Researcher: The target is Mini-ribonuclease 3 from Eubacteriales: MTETEISSLSVLSLAHIGDGVYELLVRTHLVSSGISRVDRLHKESIAIVNASAQAKAAYAIMDKLSEHELAVYKRGRNARVNSVPKNTNPACYHAATGLETLFGWLWLREETDRVKQLFTIILETL

The starting nanobody, numbered sequentially along its chain, is: EVQLLESGGGLVQPGGSLRLSCAASGRTIGIYDMAWFRQAPGKERELVSEIFRDGDTNYADSVKGRFTISRDNSKNTLYLQMNSLKPEDTAVYYCNAFAIEGGDLLDYWGQGTLVTVSS

Predicted complex (target, then binder):
């Protein structure tokens, strides 16, 4: 996608893409670590992609972000006050959305090496 | 290990103003993302406003332009200035503090303060 097209995307669209990117990274990691049973892959991936886990991941990389990356993260974090799920701590939901927005943005810009670098830092905190 | 105590609620006429306070003890509030929630009778609790540790703020659409969240780290206190109050603002207002420390999710709540907006 062009820079103009990416700039016109809503935070929620970026977070939607980032959700898929993050899931793919997690599942790739789990398969590469030797987990072969699909029921185990599913169970283990849920433990890493849930909002609380994503909030911890966001906090782990926050001081590693460039100024532009931090601004994108904050756009996601600050979005949609009216839509926080009842059973989720709002700060967790906001941090998870920020993380997904950032990963979606980096992915659409084809910054795949940066995505992997940040994910490696996250894995070190698991 | 932070205790939160809300105050400043009461009965007020439509169009009036109130300032809620949330006094924190046990720890300084500087490491917390903080928020105000409210729960009206028979309704689910909803997020009203939040202030992140970096100072950024957020507001529900229903209160934007009328409510202002702020904090004073020297007094260890979170505030909610509520102007142009409406009957639909009637609720118990709760203070929340959230942080991640040493990998743990820390999520603290006050007991609430009642705001009634009625003629």
């Amino acid at each position: 996608m062009t820079e103009t097209e990416i700039s016109s995307l809503s935070v929620l669209s970026l977070a939607h893409i980032g959700d898929g990117v993050y899931e793919l990274l997690v599942r790739t990691h789990l398969v590469s670590s030797g987990i072969s049973r699909v029921d185990r892959l599913h169970k283990e991936s849920i433990a890493i992609v849930n909002a609380s886990a994503q909030a911890k991941a966001a906090y782990a990389i926050m001081d590693k972000l460039s100024e532009h990356e931090l601004a994108v993260y904050k756009r996601g974090r600050n979005a949609r006050v009216n839509s926080v799920p009842k059973n989720t701590n709002p700060a967790c939901y906001h941090a998870a959305t920020g993380l997904e927005t950032l990963f979606g943005w980096l992915w659409l810009r084809e910054e795949t090496d940066r995505v992997k670098q940040l994910f490696t830092i996250i894995l070190e905190t698991l | 290990e932070v205790q939160l105590l809300e105050s400043g609620g009461g009965l007020v006429q439509p169009g009036g103003s109130l300032r809620l306070s949330c006094a924190a003890s046990g720890r300084t509030i500087g490491i917390y993302d903080m928020a105000w929630f409210r729960q009206a009778p028979g309704k689910e609790r909803e997020l009203v406003s939040e202030i992140f540790r970096d100072g950024d703020t957020n507001y529900a659409d229903s209160v934007k332009g009328r409510f202002t969240i702020s904090r004073d780290n020297s007094k260890n206190t979170l505030y909610l200035q509520m102007n142009s109050l409406k009957p639909e603002d009637t609720a118990v207002y709760y203070c929340n503090a959230f942080a991640i420390e040493g990998g743990d999710l820390l999520d603290y709540w006050g007991q609430g303060t009642l705001v009634t907006v009625s003629s």

Modeller: All structures and binding effects here are computed, and none has been tested experimentally.

Researcher: The first step is Y32F, in the binder's CDR1. What does the tyrosine touch?

Modeller: Nothing on the target consistently. The modelled interface is essentially unchanged, and the starting sequence remains the working design. Phenylalanine also finds no lasting partner, so the lost hydroxyl probably matters little.

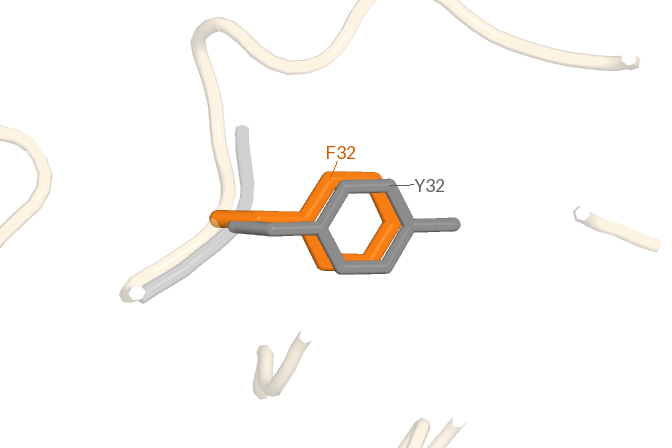
Y32F, with no target residue near enough to draw; close-ups show old side chains in gray, new ones in orange and target residues in blue. The close-ups each come from a single predicted structure, whose polar contacts are dashed; the text follows the consensus of the predictions, so the two can differ.

Researcher: What about R53I, in CDR2?

Modeller: The arginine lies against target Y59 and hydrogen-bonds to it. The variant is expected to be a weaker binder and is dropped. Isoleucine makes no stable contact, presumably because it lacks arginine's reach and polar tip.

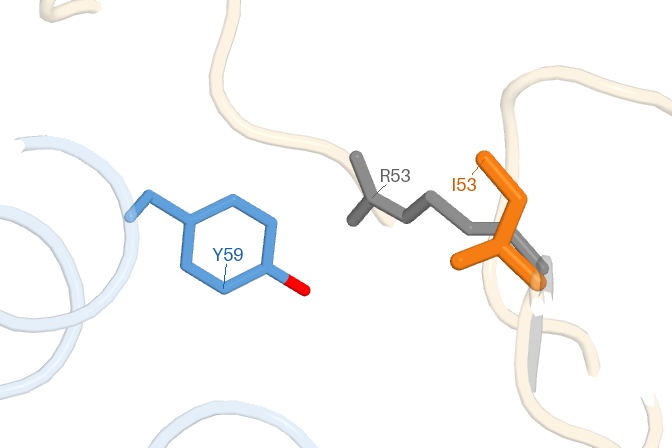
R53I beside target Y59.

Researcher: Next is D54Y+D107Y, in CDR2 and CDR3.

Modeller: Binder D54 forms salt bridges with target K74 and R77, while binder D107 hydrogen-bonds to target N89. The modelled interface deteriorates sharply, so neither substitution stays. The variant has no reliable placement on the target. Trading small acids for bulky, neutral rings could cost both charge pairing and fit, but this step cannot separate the positions.

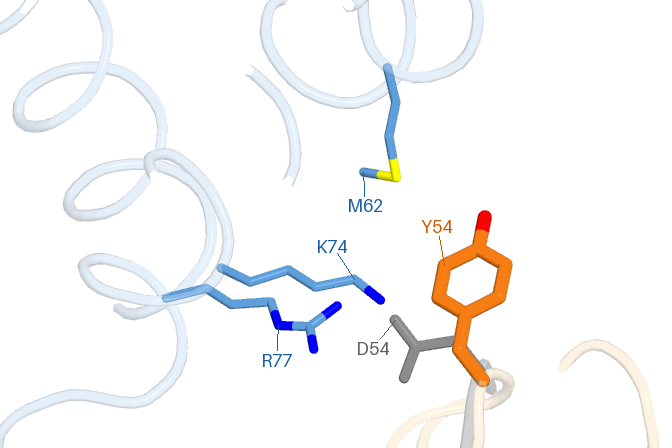
D54Y with target M62, K74 and R77, the variant overlaid on the earlier pose.

Researcher: And Y59R+F98G, both on the binder?

Modeller: The binder's own Y59, in CDR2, only grazes target V81, whereas F98 in CDR3 rests against target N89, A91 and C92. This pair is expected to be a weaker binder and is set aside. Its binding position is uncertain. Glycine removes a whole ring and loosens the backbone, a plausible cost, though the arginine may contribute.

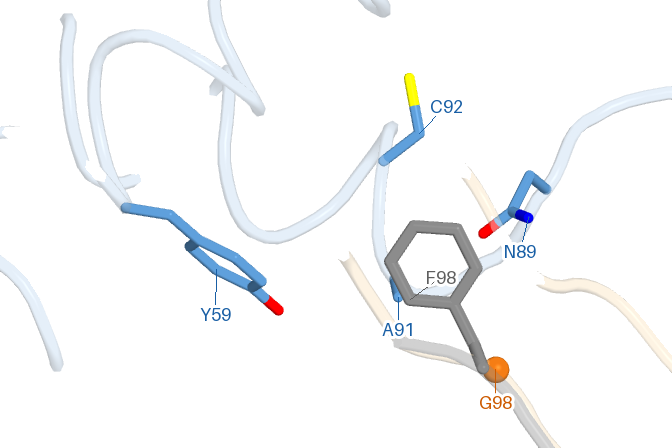
F98G with target Y59, N89, A91 and C92.

Researcher: What happens with I100V, in CDR3?

Modeller: The isoleucine sits against target A55, K56 and Y59. With valine the modelled interface improves, and this becomes the working design. Valine keeps K56 and Y59 but gives up A55, and binder E50 stops nestling against target H94. A smaller branched side chain may settle more easily here, although the lost contacts do not explain a gain.

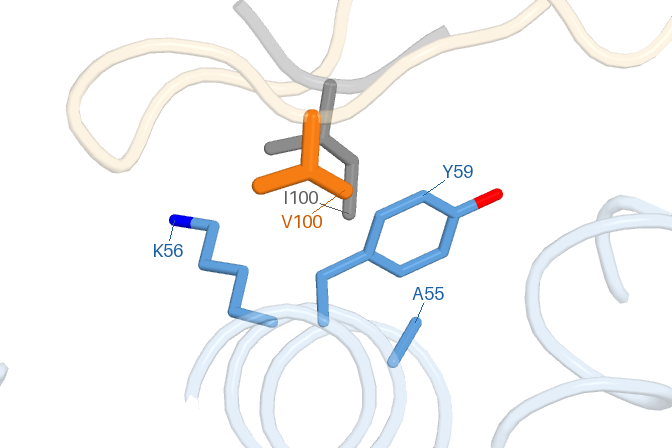
I100V with target A55, K56 and Y59.

Researcher: Then comes D56W+L105I.

Modeller: Binder D56, in CDR2, has a salt bridge to target R77, and L105, in CDR3, touches target S52, K56 and C92. The result is expected to be a stronger binder, so both enter the working design. Tryptophan lies against target N78 and H94, while isoleucine retains S52 and K56. Binder L47 gains target P90, and binder E50 and F52 close against H94. Binder N58 loses target N78, and G103 loses its backbone hydrogen bond to K56. Added packing may outweigh the lost polar contacts, but neither substitution can be credited individually.

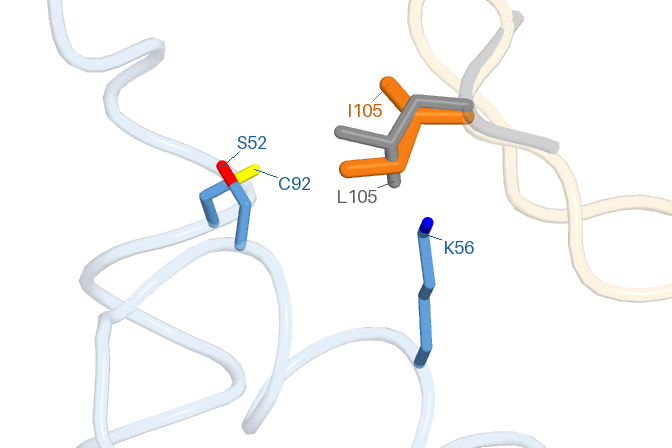
L105I with target S52, K56 and C92.

Researcher: How does Y32F+A99N fare?

Modeller: Neither binder residue, in CDR1 and CDR3 respectively, has a persistent target contact beforehand. The modelled interface improves, and both are carried forward. F32 still has no partner, N99 brushes target Y59, and neighbouring binder F98 now leans on that tyrosine too. Asparagine may subtly reposition the loop. Y32F alone made no difference earlier, which points toward A99N, although the background has since changed.

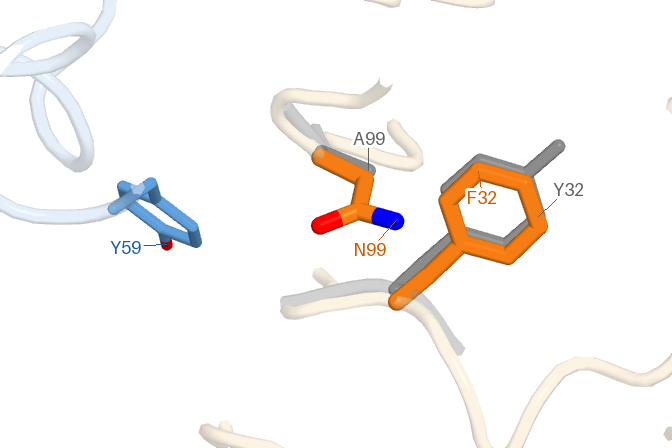
A99N and Y32F, with target Y59.

Researcher: Now D54Y+F98Y.

Modeller: Binder D54 pairs with target K74 and R77, and binder F98 contacts target Y59, N89, A91 and C92. The variant is expected to be a much weaker binder and is discarded. No dependable pose emerges. Losing the acid beside basic residues is a plausible cause, as in the earlier pair containing D54Y, but the extra hydroxyl at 98 might also fit poorly.

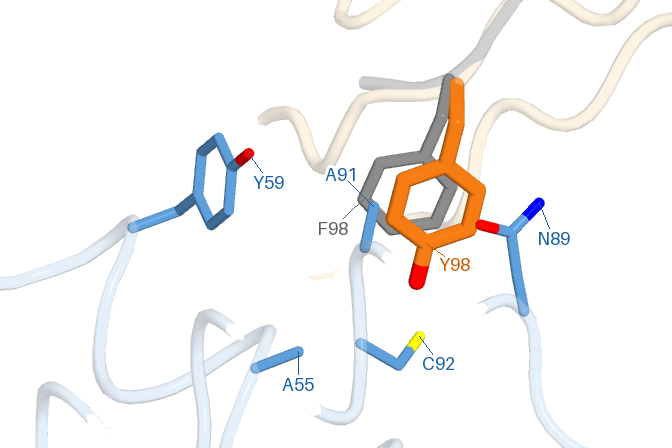
F98Y with target A55, Y59, N89, A91 and C92, the variant overlaid on the earlier pose.

Researcher: What does F52Y+V100P do?

Modeller: Binder F52, in CDR2, lies against target R77 and H94, and V100 against target K56 and Y59. Here the modelled interface deteriorates badly, leaving the working design as it is. The docking is too uncertain to describe new contacts. Proline could distort CDR3, or tyrosine's hydroxyl could crowd the CDR2 contact.

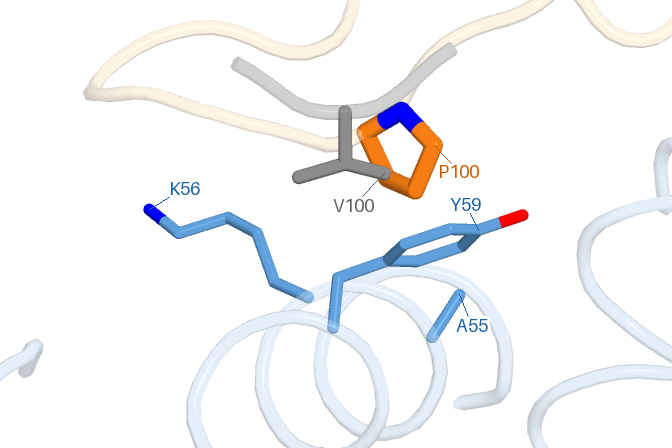
V100P with target A55, K56 and Y59.

Researcher: Consider I105Q+D107H, both in CDR3.

Modeller: The isoleucine touches target S52 and K56, and the aspartate hydrogen-bonds to target N89. A far weaker binder is expected, and the pair is rejected. Yet glutamine hydrogen-bonds to S52 and still touches K56, histidine keeps a bond to N89 while resting against it, and binder G103 regains its bond to K56. These contacts do not explain the decline. Position 105 may prefer a nonpolar side chain, or 107 a small acid.

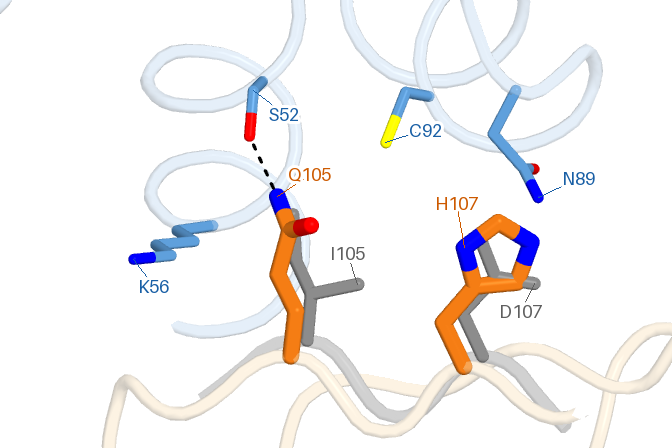
I105Q and D107H with target S52, K56, N89 and C92.

Researcher: What of E50Y+F98I?

Modeller: Binder E50, in CDR2, hydrogen-bonds to target H94, while F98 spans target Y59, N89, A91 and C92. The modelled interface deteriorates greatly, so neither is kept. Tyrosine preserves the H94 bond and adds packing with H94 and P90, and binder F52 gains target A91. However, isoleucine reaches only N89, and binder D107 loses its bond there. Losing the broad ring may be the cost, though removing the charge at 50 could also matter.

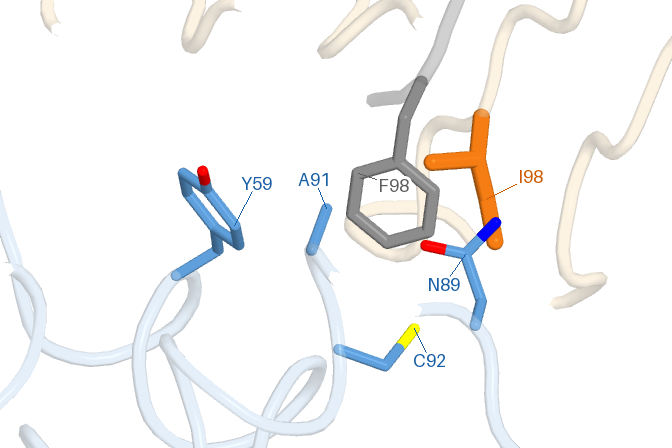
F98I with target Y59, N89, A91 and C92.

Researcher: The next step is W56D, restoring the starting residue.

Modeller: The binder's tryptophan rests on target N78 and H94. With aspartate back, the design is expected to be a stronger binder and becomes the working design. The pose shifts, and D56 now lies against target K74 in a salt bridge, rather than pairing with R77 as it originally did. In the binder's framework, F37 and L47 meet target H94, and E44 hydrogen-bonds to the backbone of target V84. L47 leaves P90, and binder E50 and F52 release H94. An acid probably suits this basic patch, and the earlier gain may have owed more to L105I than to tryptophan.

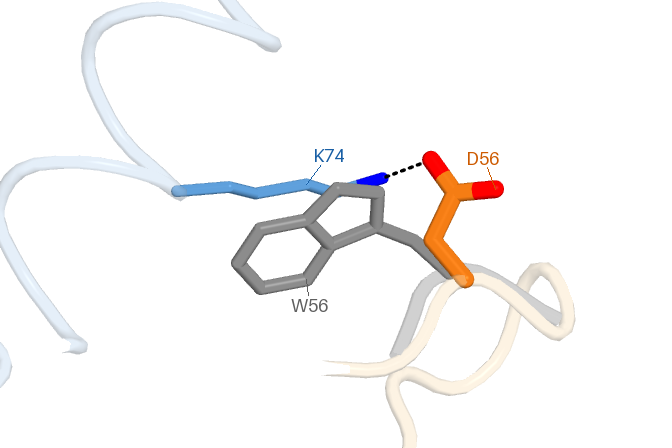
W56D with target K74, the previous binder overlaid on the new pose.

Researcher: And D56E+F98D?

Modeller: Binder D56 has that salt bridge to target K74, and F98 touches target Y59, A91 and C92. This combination is expected to be a much weaker binder and goes no further. It finds no convincing pose. A charged group in place of the ring probably suits this largely nonpolar patch poorly, although glutamate's extra length may contribute.

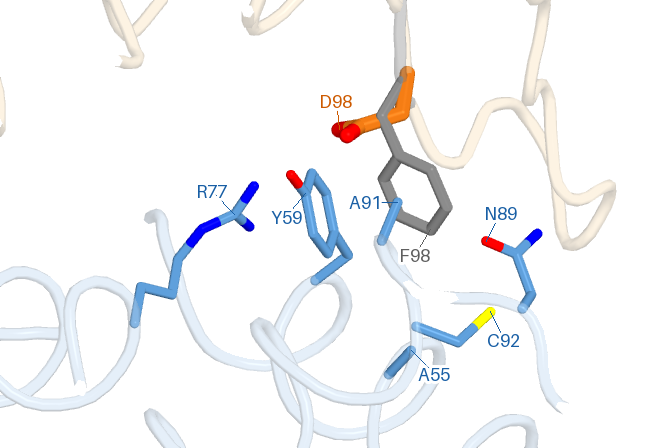
F98D with target A55, Y59, R77, N89, A91 and C92, the variant overlaid on the earlier pose.

Researcher: What does D107Y do by itself?

Modeller: The binder's aspartate hydrogen-bonds to target N89. The modelled interface deteriorates severely, so D107 stays. Tyrosine keeps the bond and adds packing against N89, but the pose moves. Binder F37 and L47 lose target H94, with L47 moving to V81, and binder E44 exchanges the V84 backbone for a salt bridge with target K86. As with histidine, retaining the N89 bond seems insufficient, suggesting that small size or negative charge matters.

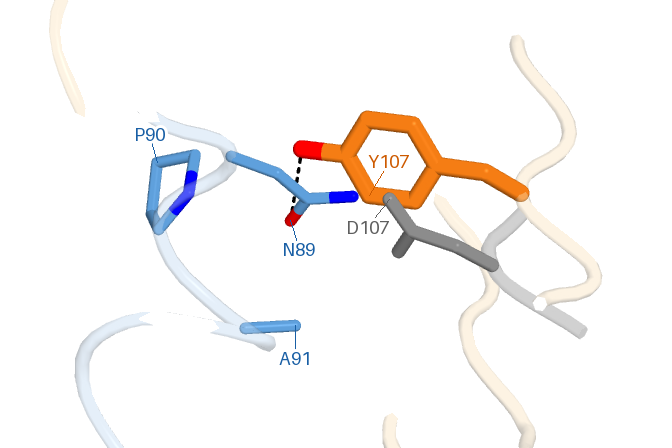
D107Y with target N89, P90 and A91.

Researcher: How about D54E?

Modeller: In the current pose, binder D54 forms a salt bridge with target K74. The variant is expected to be a far weaker binder and is not adopted. Glutamate pairs with both K74 and R77, binder D56 gains R77, and binder N58 bonds to the backbone of target N78. But the pose shifts, undoing the framework contacts with H94 and V84. Since the charge is preserved, the longer side chain probably displaces the binder.

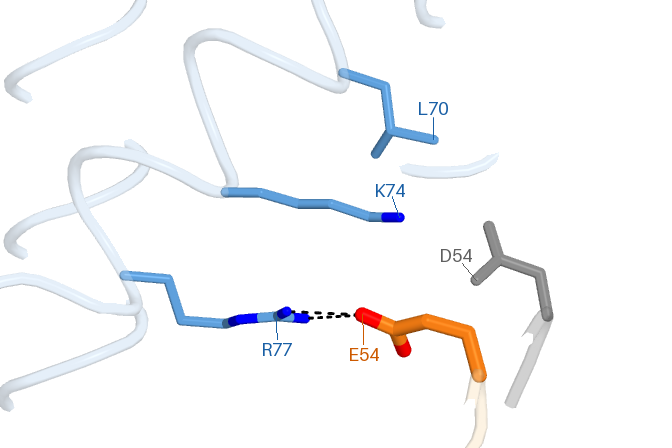
D54E with target L70, K74 and R77.

Researcher: Which design is best overall?

Modeller: The one carrying Y32F+A99N+I100V+L105I, which is expected to be a much stronger binder than the start and has a confidently modelled interface: EVQLLESGGGLVQPGGSLRLSCAASGRTIGIFDMAWFRQAPGKERELVSEIFRDGDTNYADSVKGRFTISRDNSKNTLYLQMNSLKPEDTAVYYCNAFNVEGGDILDYWGQGTLVTVSS

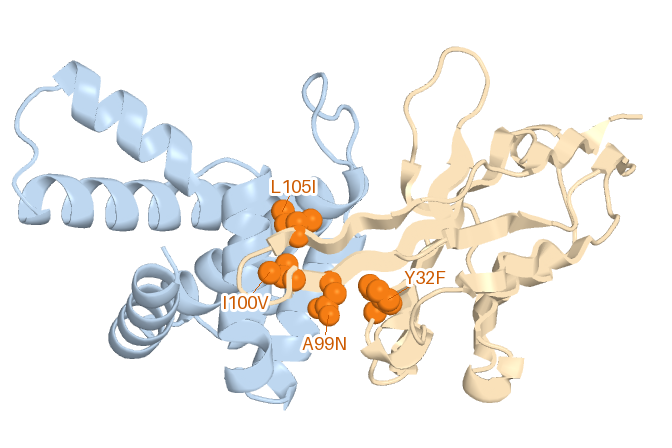
The final complex, with the target pale blue, the binder pale orange and side chains differing from the start as orange spheres.

Researcher: What does this target want from a binder?

Modeller: The predictions favor short acids at binder 54 and 56 facing target K74, with binder E50 pairing with target R77 and F52 lying against both basic residues. CDR3 supplies phenylalanine at 98 against target Y59, A91 and C92, valine at 100 against K56 and Y59, isoleucine at 105 against S52, K56 and C92, and aspartate at 107 for N89. Binder D33 hydrogen-bonds to target Y59, and framework F37, L47 and W109 cover the target's P90 and H94 patch.

The predictions argue against lengthening D54, putting a ring at 107, or swapping R53 for isoleucine, although that arginine's contact is absent from the final pose. Every replacement of F98 also fares worse, though always alongside another substitution. Extra local contacts are a poor guide when they come with a shift that undoes packing elsewhere.